The target is holo-[acyl-carrier-protein] synthase from Gammaproteobacteria: MIGLGTDIIKTSRIEAALSRHGDRFVHRILSAGERVRYRPGDVHFLAKSFAAKEAVAKALGTGFREGIGWRHIIIERDTLGAPVVRLEGAAAKRLIKIGGKRVLLSIADEYDCALAHAAVV

The starting binder is a 122-residue nanobody: QVQLQESGGGLVQPGGSLRLSCAASGFLFRRYSMSWVRQAPGEGREWVSSITPLGRLKYYADSVKGRFTIARDNVKNTLYLLMDSLKSDDTAVYYCAKDGSSRYWLDDYDYWGQGTQVTVSS

The two are predicted to dock like this:
Amino acid sequence: MIGLGTDIIKTSRIEAALSRHGDRFVHRILSAGERVRYRPGDVHFLAKSFAAKEAVAKALGTGFREGIGWRHIIIERDTLGAPVVRLEGAAAKRLIKIGGKRVLLSIADEYDCALAHAAVV
Amino acid sequence: QVQLQESGGGLVQPGGSLRLSCAASGFLFRRYSMSWVRQAPGEGREWVSSITPLGRLKYYADSVKGRFTIARDNVKNTLYLLMDSLKSDDTAVYYCAKDGSSRYWLDDYDYWGQGTQVTVSS
């Protein structure tokens, strides 16, 4: 294990961001492919996605610095429904640079928050 | 256990109106976004409208914008869809859905009601 990241976010922060910024917030966080699964106004979906991408950025050791952006981190599902991370651009380059092969991800939520845990292996 | 019960569907002529209701229980209703989704015979499910937890933001599919109104009553734990100017294209089973539990993780947290049939025919 090369890196570890954790993030938790209150769903109220996500709702506030939606209220203030509208679709610009959504498009900043989610790639076009990810938006296919997003129903407009789905606060928990956005909270889970936000926490997941923050956790991955932390596990890479950079956060959203060094050119790494939200849409370089893509959350997909395998055939069993588990979250799978796909990295693009600066995030993919960072993974290689630190000697990582892939990122593992686990996501949880409650009515008022989302939590994510990411590991570079 | 999350429960969602839709009602208010029926047969109506084009141009008519219906109000759908969804009674929710088993979760903190006011903490979740809610959606209406419909499924016409032989087709996939189509998102219709969504509303944020406090009801401050409302979203509509282009096909229903200006004709449908979503609302919620967080005291009665009830979601509404007021449908005006109904067209034959609106014929479908309408489902109430709890957001935030389900769609990102396809197989686990998709809470839907049983649906209510809306039929628009001349």
């Amino acid at each position: 294990m090369i890196g570890l990241g954790t993030d938790i976010i209150k769903t109220s922060r996500i709702e506030a961001a939606l209220s203030r910024h509208g679709d610009r917030f959504v498009h900043r966080i989610l790639s076009a492919g990810e938006r296919v699964r997003y129903r407009p106004g789905d606060v928990h979906f956005l909270a889970k996605s936000f926490a997941a991408k923050e956790a991955v950025a932390k596990a890479l050791g950079t956060g959203f610095r060094e050119g790494i952006g939200w849409r370089h981190i893509i959350i997909e599902r395998d055939t069993l429904g588990a979250p799978v991370v796909r990295l693009e651009g600066a995030a993919a380059k960072r993974l290689i640079k630190i000697g990582g092969k892939r990122v593992l991800l686990s996501i949880a939520d409650e009515y008022d928050c989302a939590l994510a845990h990411a590991a570079v292996v | 256990q999350v429960q969602l019960q839709e009602s208010g569907g029926g047969l109506v002529q084009p141009g008519g109106s219906l109000r759908l209701s969804c009674a929710a229980s088993g979760f903190l209703f006011r903490r979740y976004s809610m959606s209406w989704v419909r499924q016409a015979p032989g087709e996939g499910r189509e998102w219709v409208s969504s509303i944020t937890p406090l009801g401050r933001l409302k979203y509509y599919a282009d096909s229903v914008k200006g004709r449908f109104t979503i609302a919620r009553d967080n005291v009665k734990n009830t979601l509404y869809l007021l449908m005006d100017s109904l067209k034959s294209d609106d014929t479908a089973v309408y489902y109430c859905a709890k957001d935030g539990s389900s769609r990102y993780w396809l197989d686990d947290y998709d809470y839907w009601g049983q649906g209510t049939q809306v039929t628009v025919s001349s």

The site centers on a target loop running from Arg39 to Asp42. Around it lie a helix carrying Glu15, Leu18 and Ser19, strands carrying Arg77 and Pro83, and a loop bearing Tyr111. Numbering is sequential along each chain and follows no antibody scheme. All structures and binding effects here are a prediction model's estimates, presumably sensible but not measured.

What does mutating binder serine 35 to valine do? This CDR1 residue has no consistent target contact in the starting design. The variant is a poorer predicted binder, and the starting design remains the current lead. No reliable pose emerges, so contacts cannot explain the loss.

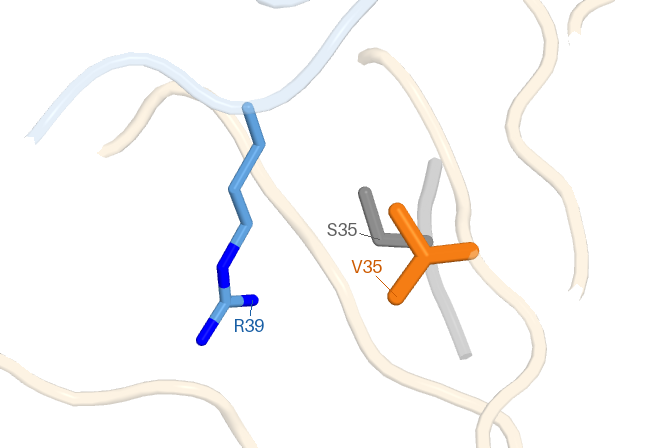
Serine 35 to valine near target Arg39, with the old side chain gray, the new one orange and the target blue. Only one of the repeated predictions is pictured each time, with dashes for its possible hydrogen bonds; some don't hold up in repeat predictions, and the text doesn't count them.

How about arginine 31 to serine? In CDR1, Arg31 rests against target Tyr111. The mutation is expected to enhance affinity, and this variant becomes the current lead. Ser31 still touches Tyr111. Binder Ser33 gains a hydrogen bond to the target's Val43 backbone and binder Asp110 a salt bridge to Arg39, while binder Trp105 stops packing against Arg77. The shorter side chain may let the neighboring loops settle more comfortably.

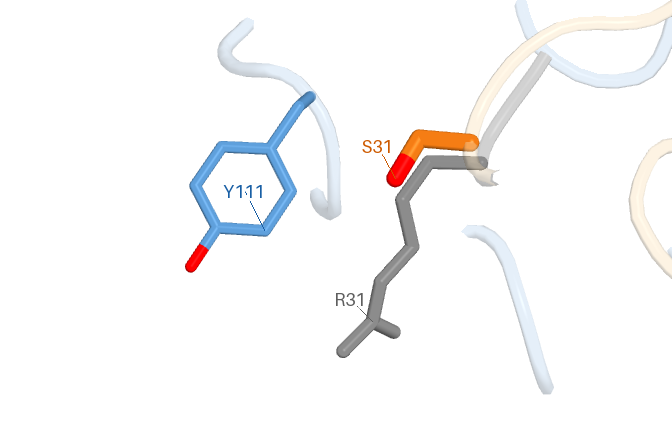
Arginine 31 to serine beside target Tyr111.

What follows from changing serine 50 to glutamate? Ser50, in CDR2, hydrogen bonds to the backbone of target Pro40. The change is predicted to destabilize the complex severely and is dropped. The binder cannot be placed with confidence, but glutamate is longer, charged and unable to donate serine's hydrogen bond, so it plausibly fits badly against this loop.

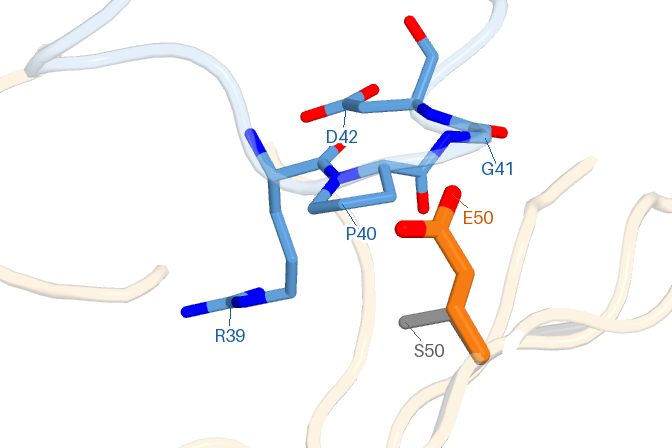
Serine 50 to glutamate, overlaid on the earlier pose, with target Arg39 through Asp42.

And glycine 55 to leucine? This CDR2 glycine only grazes target Glu15. The variant is a far better predicted binder and takes over as the current lead. Leu55 lies against Glu15 and hydrogen bonds to it through its own backbone. Binder Pro53 and Leu54 now meet target Glu15 and Ser12, respectively, while binder Ser33 and Pro53 give up contacts with Val43. Adding a side chain seems to seat CDR2 along the helix.

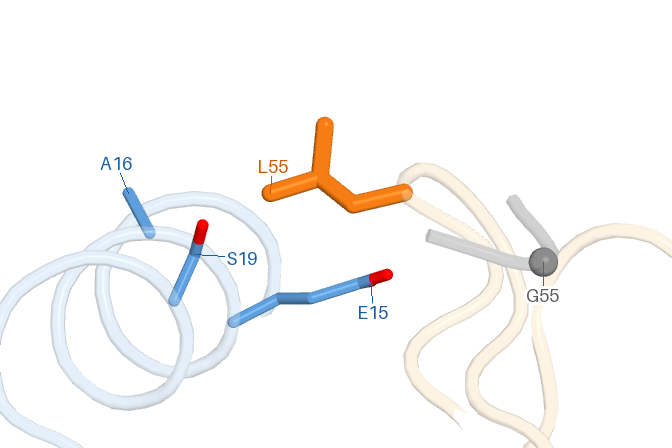
Glycine 55 to leucine, overlaid in the new pose, with target Glu15, Ala16 and Ser19.

What happens when aspartate 107 becomes glycine? Asp107 sits in CDR3 without a steady partner on the target. Predicted affinity is about the same, so the current lead stays. Gly107 finds no partner either, and a new contact between binder Trp105 and target Pro83 brings no evident net gain.

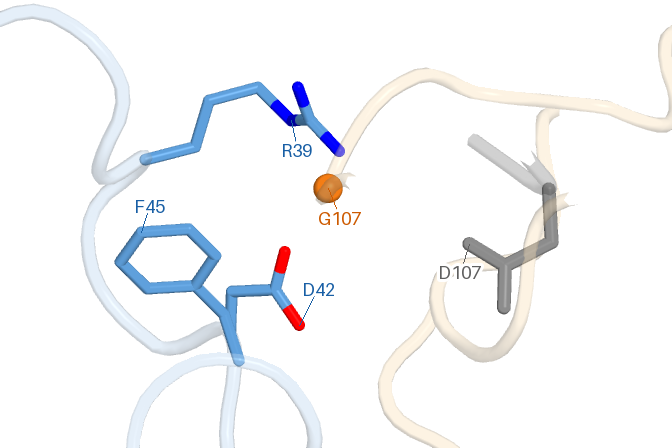
Aspartate 107 to glycine, overlaid in the new pose, with target Arg39, Asp42 and Phe45.

How does leucine 28 to lysine fare? Leu28 in CDR1 leans on target Tyr111. The complex is predicted to be about as stable as before, and the mutation is not kept. Lys28 touches the same ring, probably using the hydrocarbon part of its side chain much as leucine does.

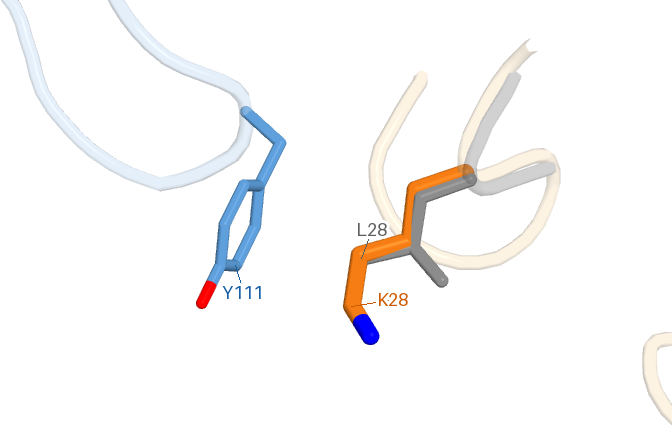
Leucine 28 to lysine next to target Tyr111.

What about tyrosine 109 to arginine? This CDR3 tyrosine makes no lasting target contact in the current lead. Expected affinity hardly moves, and tyrosine stays. The arginine also fails to engage the target, which may be why such different chemistry is tolerated.

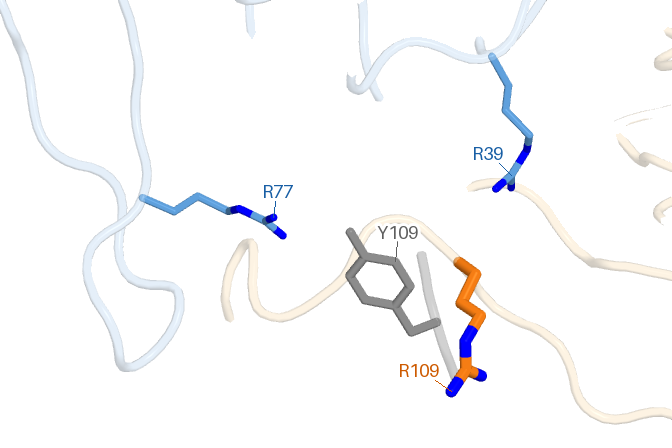
Tyrosine 109 to arginine, with target Arg39 and Arg77.

What comes of mutating tryptophan 105 to tyrosine? In CDR3, Trp105 touches target Ile107, and its backbone hydrogen bonds to Arg77. The variant is a comparable predicted binder and is set aside. Tyr105 instead bonds to the target's Leu80 backbone and rests on Gly81. Binder Asp107 gains a salt bridge to Arg77, and binder Tyr109 packs against and hydrogen bonds to Arg39. One set of contacts apparently substitutes for another.

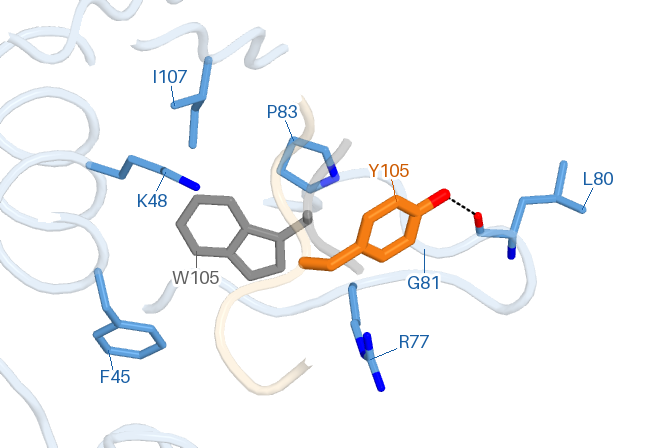
Tryptophan 105 to tyrosine among target Arg77, Leu80, Gly81 and Ile107.

What if the mutation is leucine 28 to valine? The leucine's partner is again target Tyr111. No real change in affinity is expected, and the current lead holds. Valine keeps the contact, suggesting that a shorter side chain is enough to reach the ring.

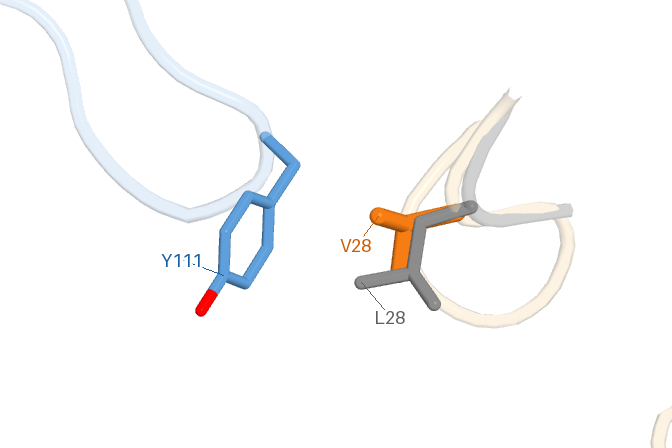
Leucine 28 to valine beside target Tyr111.

How do tryptophan 105 to tyrosine and aspartate 107 to glycine behave together? Trp105 contacts target Arg77 and Ile107, while binder Asp107 has no regular partner. Predicted stability stays roughly level, and neither mutation is carried forward. Tyr105 only brushes target Arg77, Leu80 and Gly81, and Gly107 remains unengaged. Binder Tyr109 picks up packing and a hydrogen bond with Arg39, which may compensate.

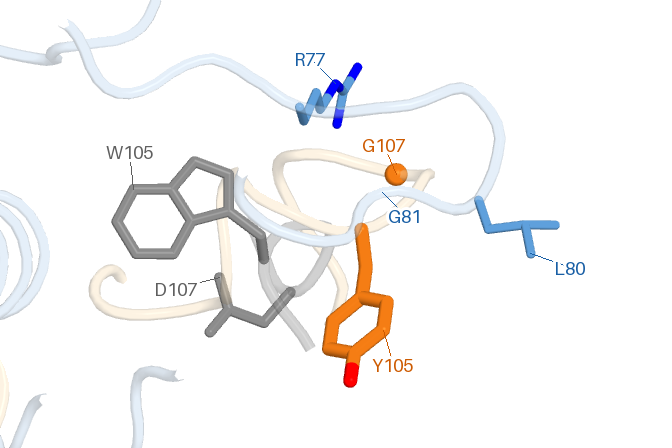
Tryptophan 105 to tyrosine and aspartate 107 to glycine, overlaid in the new pose, with target Arg77, Leu80 and Gly81.

What does leucine 57 to tryptophan do? Leu57 in CDR2 nestles against Leu18 and Ser19 on the target helix. This mutation is expected to reduce affinity sharply, so leucine stays. Trp57 touches Ser19 but loses Leu18, while binder Trp105 and Tyr109 gain contacts with target Pro83 and Arg39. The broad, rigid ring probably cannot fit where leucine does.

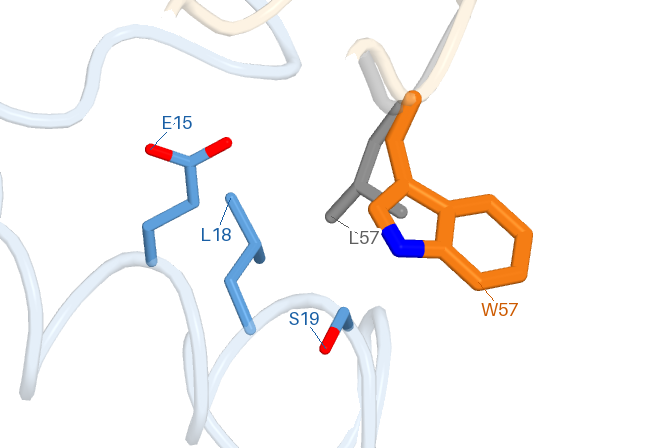
Leucine 57 to tryptophan, with target Glu15, Leu18 and Ser19.

What about pairing leucine 28 to isoleucine with aspartate 99 to arginine? Leu28 touches target Tyr111. Asp99, in CDR3, forms a salt bridge with target Arg39 but also lies against the like-charged Asp42. The pair is predicted to stabilize the complex, and both mutations enter the current lead.

Ile28 keeps the Tyr111 contact. Arg99 reverses the charge pairing, bridging to Asp42 while sitting near the positive Arg39. Target Arg77 also gains a hydrogen bond with the backbone of binder Leu106 and a salt bridge with binder Asp107. The new pairing may position CDR3 better, although neither mutation is tested alone and the credit cannot be divided.

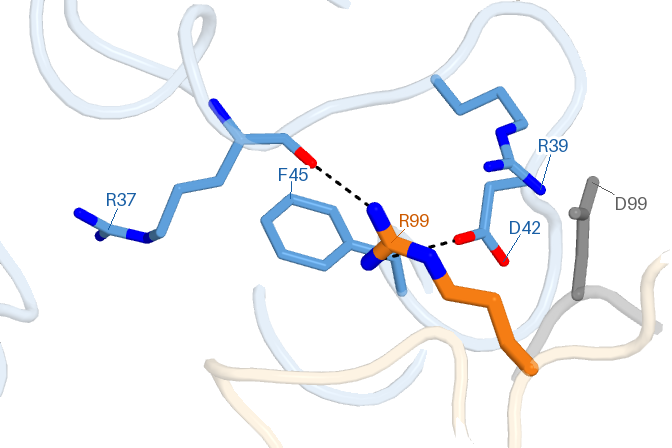
Aspartate 99 to arginine among target Arg37, Arg39, Asp42 and Phe45.

And serine 31 to arginine together with tyrosine 104 to tryptophan? Ser31 touches target Tyr111, and Tyr104 in CDR3 lies over target Gly81 and Ala82. The result is a poorer predicted binder, which is discarded. Arg31 still meets Tyr111, while Trp104 shifts to Leu80. Packing is lost between binder Ile28 and Tyr111, binder Leu54 and Glu15, and binder Arg99 and Asp42. The earlier comparison at position 31 makes arginine a suspect, but tryptophan may contribute too.

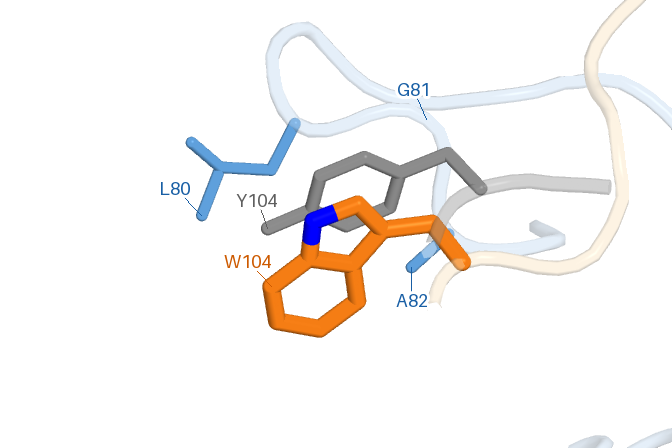
Tyrosine 104 to tryptophan, with target Leu80, Gly81 and Ala82.

How does leucine 55 to isoleucine compare? Leu55 holds target Glu15 through packing and a backbone hydrogen bond. Affinity is predicted to be much the same, and leucine is retained. Ile55 preserves both interactions and also reaches Ser19, though binder Leu106 and Asp107 lose their bonds to Arg77. Either branched side chain seems to suit the helix.

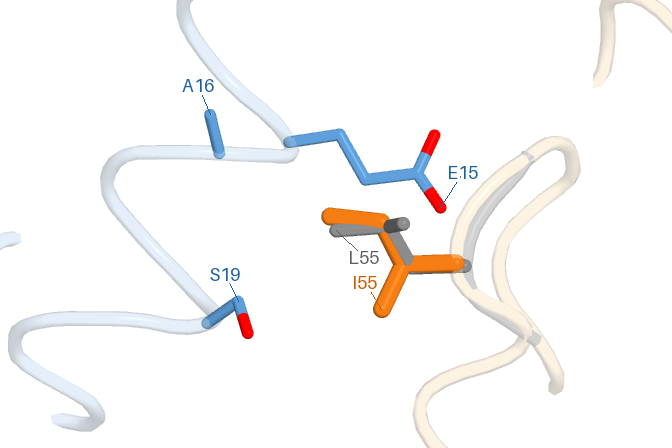
Leucine 55 to isoleucine, with target Glu15, Ala16 and Ser19.

What is the effect of leucine 106 to alanine? This CDR3 leucine touches target Pro83, and its backbone bonds to Arg77. The modelled complex is about equally stable, leaving the current lead in place. Ala106 makes a backbone-to-backbone hydrogen bond with target Gly81, while binder Arg99 loses its packing against Asp42. The new bond may offset the lost contacts.

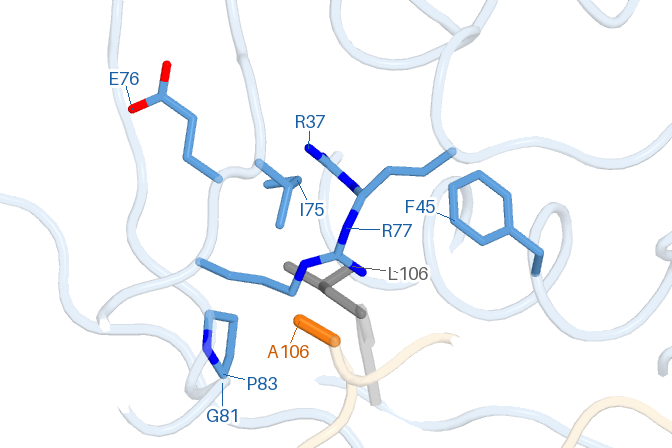
Leucine 106 to alanine near target Arg77, Gly81 and Pro83.

What about leucine 106 to glycine? The same contacts with target Arg77 and Pro83 are the starting point. Expected affinity is again essentially unchanged, and the mutation is not adopted. Gly106 merely skims Arg77 and Gly81, which suggests that the contacts at this position add little.

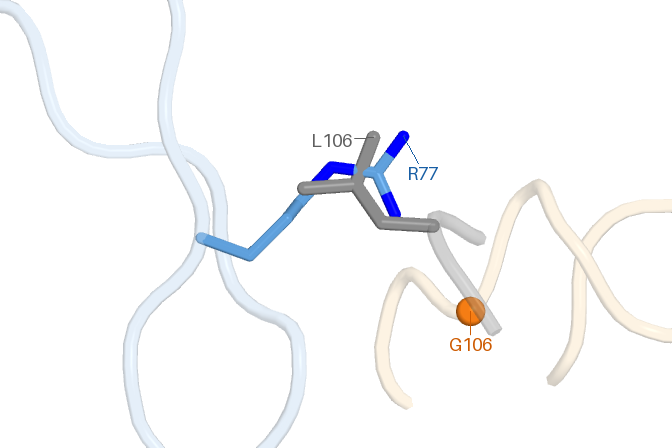
Leucine 106 to glycine, overlaid in the new pose, with target Arg77.

How does tyrosine 59 to glycine turn out? In CDR2, Tyr59 covers target Pro40 and Gly41. A large drop in affinity is predicted, so tyrosine stays. Gly59 scarcely reaches Pro40, binder Leu54 loses its packing against Glu15, and binder Leu106 loses its bond to Arg77. The ring likely gives the target loop a flat surface to rest on, which glycine cannot supply.

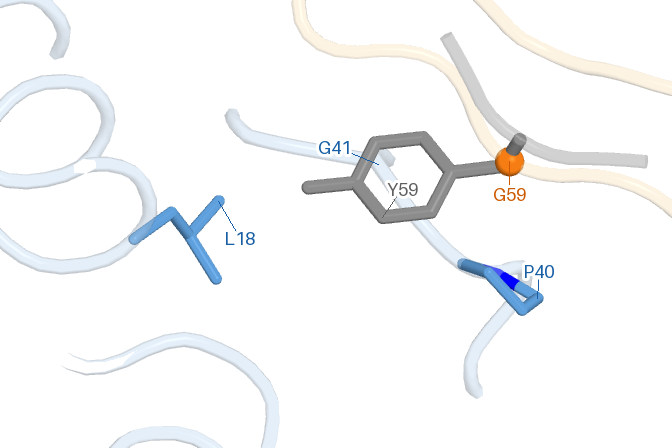
Tyrosine 59 to glycine, with target Leu18, Pro40 and Gly41.

What happens with proline 53 to arginine? Pro53 in CDR2 sits against target Glu15. The variant is a much poorer predicted binder and is not kept. Arg53 hydrogen bonds to target Thr11 and touches Asp112, and binder Asp107 gains a salt bridge to Lys48. In CDR1, however, Ile28, Tyr32 and Ser33 lose their respective contacts with target Tyr111, His44 and Gly41. Replacing a compact, rigid residue with a long one may shift the binder enough to loosen CDR1.

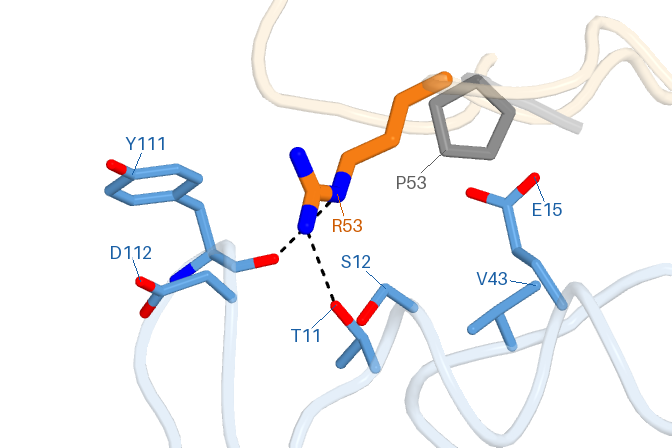
Proline 53 to arginine near target Thr11, Glu15, Tyr111 and Asp112.

The best design overall carries leucine 28 to isoleucine, arginine 31 to serine, glycine 55 to leucine and aspartate 99 to arginine. It is a far better predicted binder than the start, and its interface is modelled with confidence.

Its sequence is: QVQLQESGGGLVQPGGSLRLSCAASGFIFRSYSMSWVRQAPGEGREWVSSITPLLRLKYYADSVKGRFTIARDNVKNTLYLLMDSLKSDDTAVYYCAKRGSSRYWLDDYDYWGQGTQVTVSS

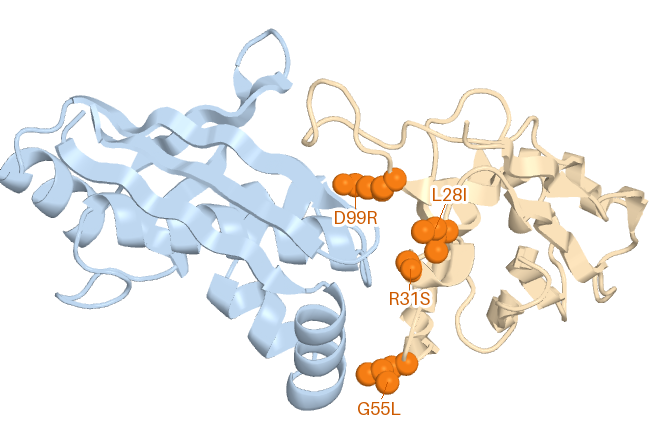
The final complex, with the target pale blue, the binder pale orange and the mutated side chains as orange spheres.

Against this target, the predictions favor a closely fitted CDR2 above all. Along the target helix, that means proline at binder position 53, leucine or isoleucine at 55 against Glu15, and leucine at 57 against Leu18 and Ser19. At the target's Pro40 and Gly41, they favor a small hydrogen bond donor at binder position 50 and an aromatic ring at 59.

In CDR1, serine is preferred to arginine at 31 and to valine at 35, while position 28 accepts several side chains that can lay hydrocarbon against target Tyr111. In CDR3, arginine at 99 facing target Asp42 is favored, at least alongside isoleucine at 28. Binder positions 105, 106, 107 and 109 tolerate the substitutions tried, often exchanging contacts with no predicted gain. The changes most to avoid, as modelled, are bulky replacements at 53 or 57, glutamate at 50 and removal of the ring at 59.